Client: The target is an AlpA family phage regulatory protein from Pseudomonadota. The site mixes acidic and basic side chains with aromatic ones across helices and loops. How can a nanobody cover the nonpolar parts without stranding charges away from water?

Target sequence: MEKELRRASKVLISKKQLLEMIPLCEHTIYNFEKQGKFPQRIALSSRKVVWDLAEVEAWIDACKHSSPAPRPGMGA

Starting nanobody: QVQLVESGGGLVQAGGSLRLSCAASERSYRIVEMGWFRQAPGKEREFVAAIRSYGGSTDYADSVKGRFTISRDNNKNTISLQMNSLKPEDTAVYYCAAKESYLPSRRAKDYDHWGQGTQVTVSS

Modelled complex:
Amino acid sequence: MEKELRRASKVLISKKQLLEMIPLCEHTIYNFEKQGKFPQRIALSSRKVVWDLAEVEAWIDACKHSSPAPRPGMGA
Amino acid sequence: QVQLVESGGGLVQAGGSLRLSCAASERSYRIVEMGWFRQAPGKEREFVAAIRSYGGSTDYADSVKGRFTISRDNNKNTISLQMNSLKPEDTAVYYCAAKESYLPSRRAKDYDHWGQGTQVTVSS
């Protein structure tokens, strides 16, 4: 159990801040979350959701290291 | 290909402590959660604890809360499980596991990478 934070590392960001960092629409982000392909939102209240900045930054880093692959079967 | 290697298992008397470690062979940006499962003879493999690779959130099975502590070491590719106040019912093979999906889950089938397991035996 962590009692004293040697480094105060938890930063939470709002939906507005997230959309400024990642140029995707809300529906795309929601679908990625449902598929497990994007960090899960944290409900602070019934109307307020946030994300863990460290996880979002790690997601961005993972995208930078992804290799594009041809999509099979995407024809006419 | 990520390989997970556990260490630290052994024999201990009830009330004692052990510390397990799990090292990943390489950094993978796709691994978002690592944790421990255990399997006692004649039982199903069960969730013990997990920690998010980024952000550090933890999750514990009810049977180990307050006795076990999962952590990430300064080596980014290593997690540890400090096991205190051990009971004979904690006797099991402990497996390190890693998951690539951000969806929370305690189910073994949702974990993508597994170690070989390390035996923990708690005697009376």
């Amino acid at each position: 159990m962590e009692k004293e934070l040697r480094r105060a590392s938890k930063v939470l960001i709002s939906k507005k801040q997230l959309l400024e960092m990642i140029p995707l629409c809300e529906h795309t982000i929601y679908n990625f979350e449902k598929q497990g392909k994007f960090p899960q939102r944290i409900a602070l209240s019934s109307r307020k959701v946030v994300w863990d900045l460290a996880e979002v930054e790690a997601w961005i880093d993972a995208c930078k290291h992804s290799s594009p692959a041809p999509r099979p079967g995407m024809g006419a | 290909q990520v390989q997970l290697v556990e260490s630290g298992g052994g024999l201990v008397q009830a009330g004692g402590s052990l510390r397990l470690s799990c090292a990943a062979s390489e950094r993978s940006y796709r691994i978002v959660e690592m944790g421990w499962f255990r399997q006692a003879p004649g039982k199903e493999r069960e969730f013990v604890a997990a920690i998010r690779s980024y952000g550090g959130s933890t999750d514990y099975a009810d049977s180990v809360k307050g006795r076990f502590t999962i952590s990430r070491d300064n080596n980014k590719n290593t997690i540890s499980l400090q096991m205190n106040s051990l009971k004979p019912e904690d006797t099991a093979v402990y497996y390190c596991a890693a998951k690539e999906s951000y969806l929370p889950s305690r189910r073994a089938k949702d974990y993508d990478h597994w170690g070989q397991g390390t035996q923990v035996t708690v005697s009376s």

Consultant: The edits offer clues. All structures and outcomes here are computed predictions, with no experimental confirmation. Numbering runs sequentially along each chain, not by an antibody scheme, and every edit is in the binder.

Client: In CDR1, Y29 rests against target helix residues D61, A62 and H65. Is Y29A bad news for binding?

Consultant: Yes, predicted binding is far worse. Alanine makes no lasting contact, which suggests that reaching this helix takes a large side chain. Y29 stays.

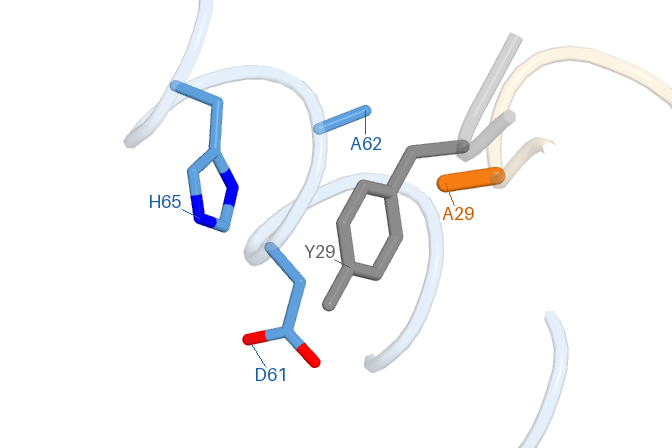
Y29A beside target D61, A62 and H65, with the old side chain gray, the new one orange and target residues blue. These views use one predicted model apiece and draw its polar contacts as dashes; the text follows the consensus of the predictions, so the two can differ.

Client: R30 in CDR1 has no stable contact, while G55 in CDR2 grazes target K10, D52 and A54. Is binding preserved with R30N and G55S?

Consultant: Preserved and improved, in the prediction. S55 makes a backbone hydrogen bond to target K10 and sits against D52 and E55, while N30 only brushes target A62. Serine seems the likelier contributor, but the edits are not separated. Both carry forward.

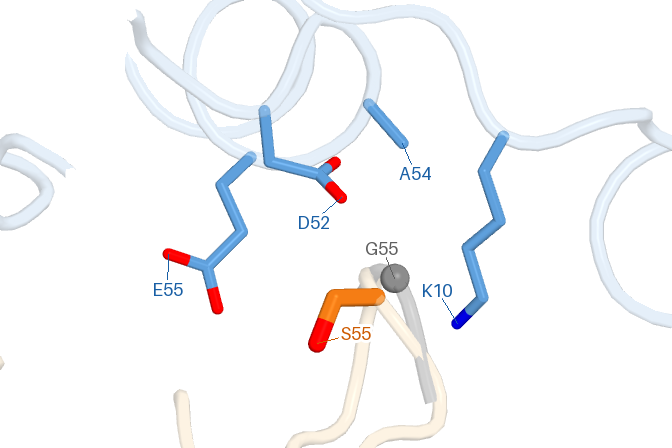
G55S with target K10, D52, A54 and E55.

Client: In CDR3, Y102 hydrogen-bonds backbone to backbone with target G36 and lies against G36, K37, F38, P39 and W59. Binder P104 meets target Q40. Does Y102W with P104N sacrifice binding strength?

Consultant: No, predicted strength is about the same. W102 keeps those contacts and adds target E55, to which binder S55 now hydrogen-bonds. N104 still meets Q40. The extra contacts bring no clear gain, and this candidate is set aside.

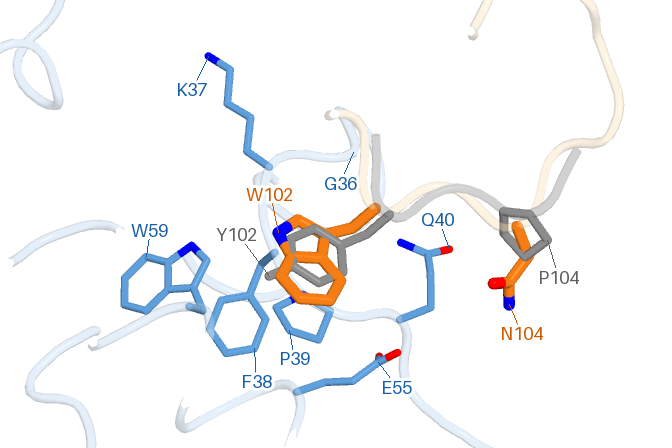
Y102W and P104N with target G36 through Q40, E55 and W59.

Client: K99 in CDR3 has no persistent target contact. Assess whether K99R damages binding.

Consultant: It does; modelled binding suffers. Arginine makes no steady contact either, so the contacts do not explain the loss. K99 stays.

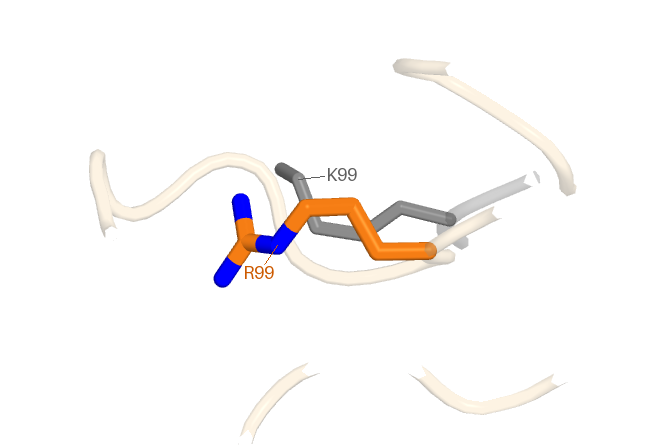
K99R, with no target residue close enough to draw.

Client: S53 in CDR2 also lacks a steady contact. How does S53I stack up against the best design so far?

Consultant: Ahead of it in predicted binding, so I53 is kept. It gains no stable target contact. An effect on loop shape is possible, but that is conjecture.

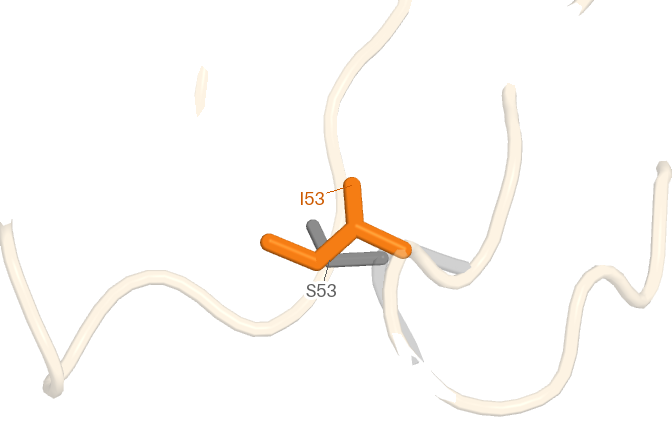
S53I, with no target residue near enough to show.

Client: S57 in CDR2 grazes target K10, and binder Y102 still covers the target's G36 to P39 loop and W59. Is S57D with Y102W bad news?

Consultant: No, it's good news for predicted binding, and both carry forward. D57 forms a salt bridge with K10, W102 adds target E55, and binder S55 hydrogen-bonds to E55. Charge pairing or the broader ring may help, but neither edit can take sole credit.

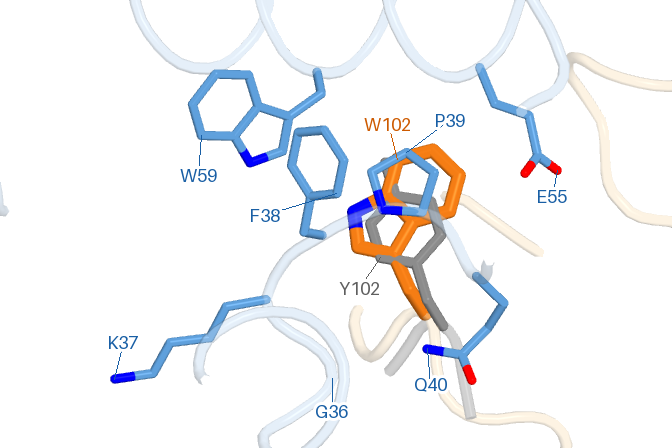
Y102W with target G36 through Q40, E55 and W59.

Client: Y54 in CDR2 leans on target helix residues E55 and A58. Is binding preserved in Y54F?

Consultant: Yes, essentially preserved, as computed. Phenylalanine touches the same pair, so the hydroxyl appears dispensable. With no gain, Y54 remains.

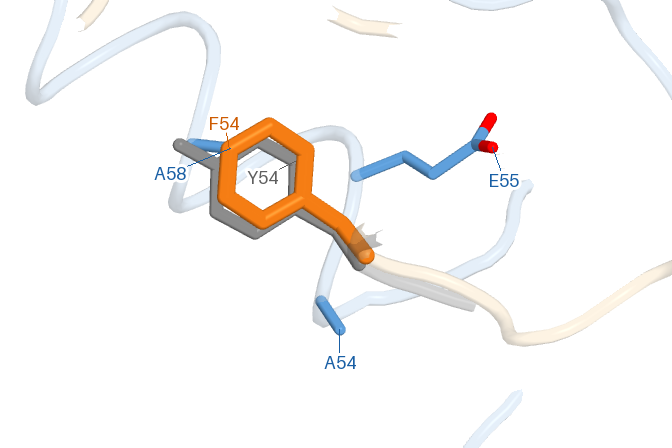
Y54F with target A54, E55 and A58.

Client: R52 in CDR2 forms a salt bridge with target E55, and binder Y54 lies against E55 and A58. Does R52K with Y54W sacrifice strength?

Consultant: No, modelled strength is preserved. K52 only skims E55, while W54 keeps both ring contacts. Binder S55 loses target D52, and binder W102 loses target W59. Retaining a positive charge may suffice, or the larger ring may compensate. Neither edit is adopted.

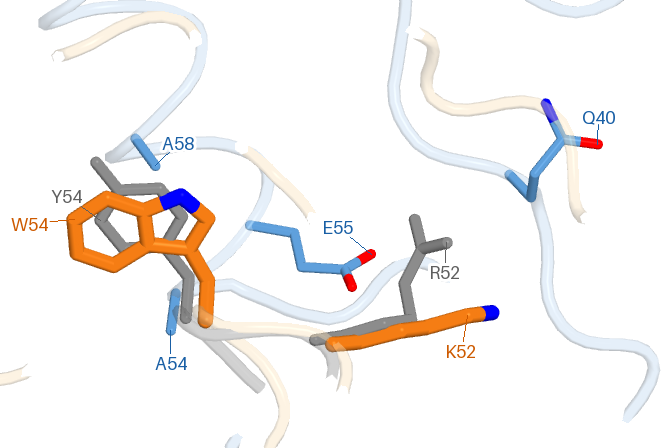
R52K and Y54W with target Q40, A54, E55 and A58.

Client: Binder R52 pairs with target E55, while binder S55 hydrogen-bonds to target K10 and E55 and touches D52. Assess whether R52Y with S55K damages binding.

Consultant: It does; predicted binding suffers greatly. K55 takes over the salt bridge to E55 but lacks the backbone bond to K10. Y52 hardly reaches E55, and binder Y54 loses its contact there. A relocated salt bridge apparently cannot replace the original network, though the blame cannot be divided. Both are dropped.

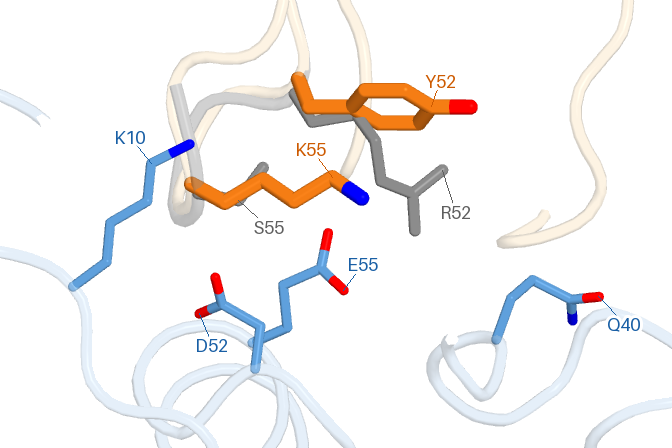
R52Y and S55K with target K10, Q40, D52 and E55.

Client: R52N alone replaces the arginine that pairs with target E55. How does it compare with the best design so far?

Consultant: It falls behind in predicted binding. N52 hydrogen-bonds to E55, but binder D57 now lies close to that like charge. Binder Y54, S55 and W102 lose their packing against target E55, D52 and W59, respectively. A long, positive side chain probably helps between these acids, so R52 stays.

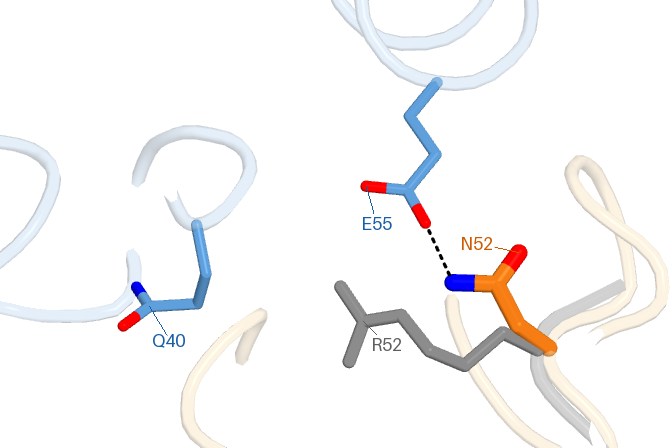
R52N with target Q40 and E55.

Client: Binder D57 has its salt bridge to target K10. Is D57T bad news?

Consultant: Neither good nor bad, by prediction. Threonine holds no steady contact, so the bridge seems to add little, perhaps because water competes for both charges. D57 remains.

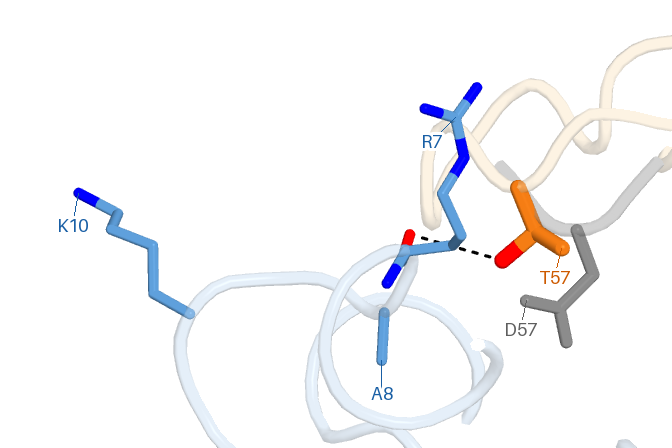
D57T with target R7, A8 and K10.

Client: Binder R52 pairs with target E55, and binder W102 covers target G36 to P39, E55 and W59. Is binding preserved with R52K and W102F?

Consultant: No, it's predicted to drop. F102 keeps the backbone bond to G36 but misses W59, K52 only grazes E55, and binder S55 loses its hydrogen bond to E55. The losses may add up, since an earlier candidate tolerates both K52 and a missing W59 contact. Neither edit is kept.

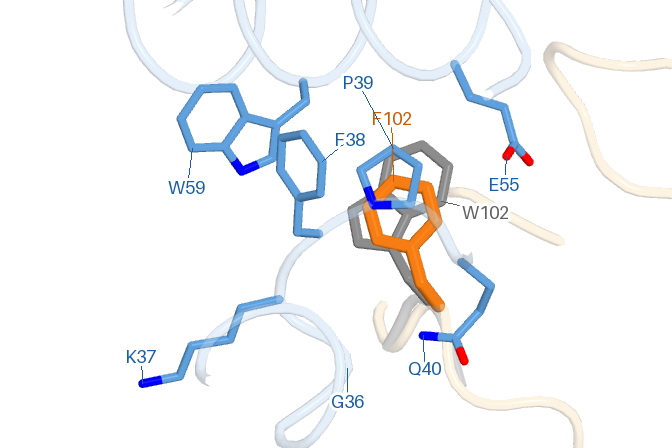
W102F with target G36 through Q40, E55 and W59.

Client: Does D57Y, replacing the salt-bridge partner of target K10 with a ring, sacrifice strength?

Consultant: No, expected strength holds. Y57 lies against target K10 and I42 and hydrogen-bonds to D52, while binder W102 loses target W59. The position seems to accept varied chemistry, and D57 stays.

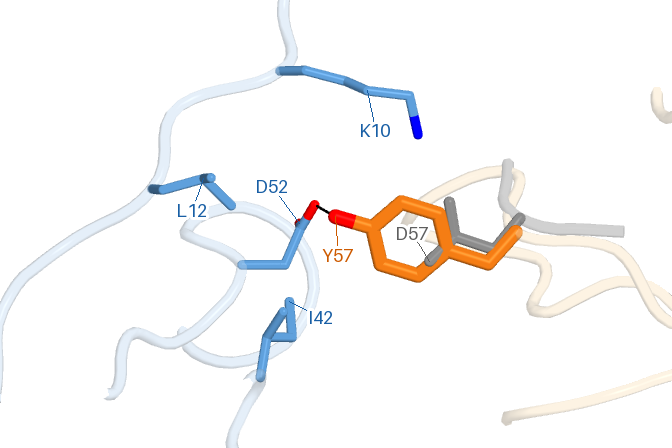
D57Y with target K10, L12, I42 and D52.

Client: Binder D57 pairs with target K10, and L103 in CDR3 nestles against target Q35 and G36. Assess whether D57S with L103G damages binding.

Consultant: It does; computed binding suffers badly. S57 just brushes K10, and G103 skims target G36 and Q40. Binder Y29 loses target A62, and binder P104 loses Q40. Given the tolerance at 57, I suspect glycine, which removes bulk and can loosen a loop, but it is not isolated. Both are discarded.

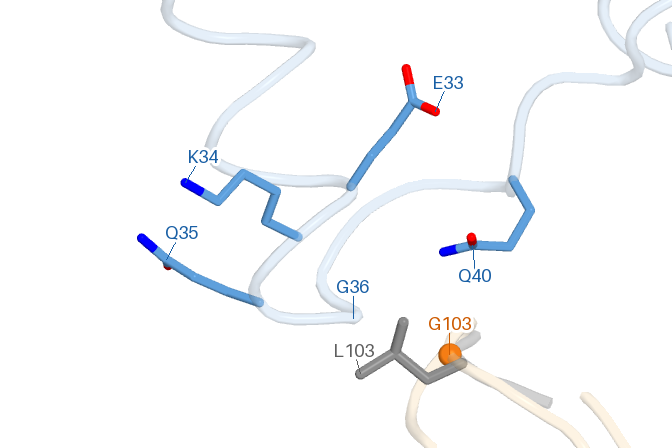
L103G with target E33 through G36 and Q40.

Client: Binder N30 lightly touches target A62. How does N30D stack up against the best design so far?

Consultant: Roughly level in predicted binding. Aspartate touches A62 just as lightly, probably too peripherally for its charge to matter. N30 stays.

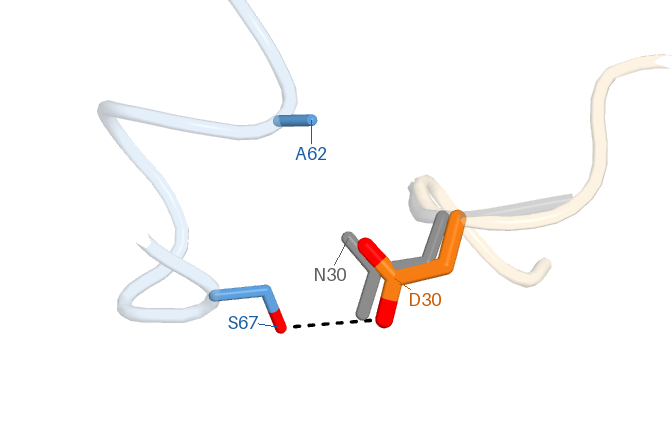
N30D with target A62 and S67.

Client: Binder S55 bonds to target K10 and E55 and touches D52, while binder L103 meets target Q35 and G36. Is S55T with L103M bad news?

Consultant: Yes, very bad for predicted binding. T55 still touches D52 and E55 but loses both hydrogen bonds. M103 shifts to target K34, and binder Y54 loses target E55. Threonine's branch may crowd the site, or methionine may fit less well than leucine. Neither is kept.

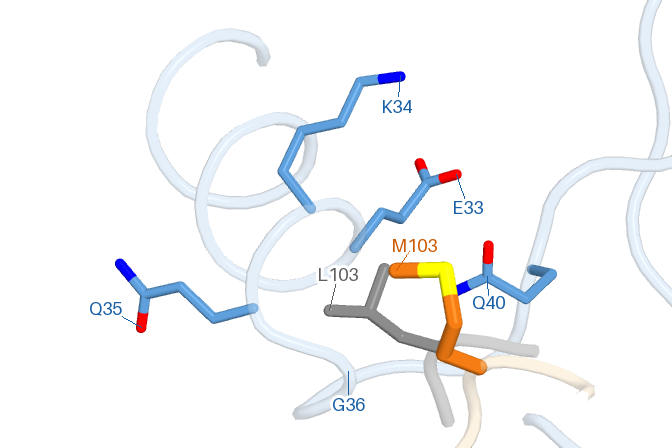
L103M with target E33 through G36 and Q40.

Client: Which design is best overall?

Consultant: The one carrying R30N, S53I, G55S, S57D and Y102W. Its predicted binding is far better than the starting nanobody's, and its interface is modelled with confidence.

Final sequence: QVQLVESGGGLVQAGGSLRLSCAASERSYNIVEMGWFRQAPGKEREFVAAIRIYSGDTDYADSVKGRFTISRDNNKNTISLQMNSLKPEDTAVYYCAAKESWLPSRRAKDYDHWGQGTQVTVSS

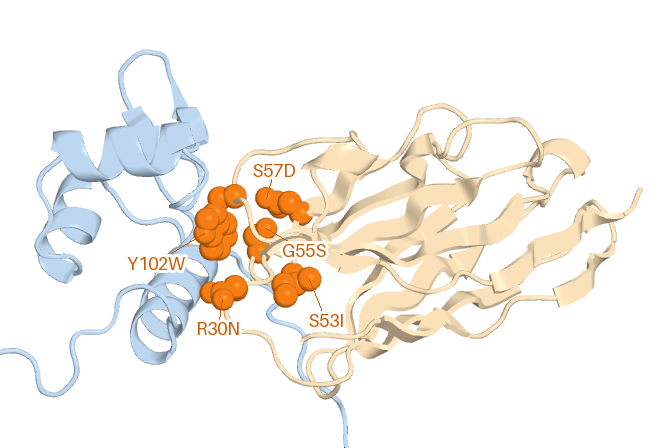
The final complex, with the target pale blue, the binder pale orange and side chains that differ from the start as orange spheres.

Client: What does this target want from a binder?

Consultant: The predictions favor large side chains around a polar network. Binder Y29 reaches the target helix at A62 and H65, and an aromatic ring at binder position 54 covers target E55 and A58. Tryptophan or tyrosine at 102 spans the target's G36 to P39 loop, with leucine beside it at 103. For the network, they favor a long, positive residue at 52 facing target E55, and serine at 55 bonding to target K10 and E55. They also favor binder I53 and K99, for reasons the contacts do not reveal, while positions 30 and 57 allow some variety.

They disfavor alanine at 29, neutral replacements at 52 and arginine at 99. Enlarging S55, replacing L103 or shrinking 102 to phenylalanine also looks risky, although that evidence comes only from paired edits.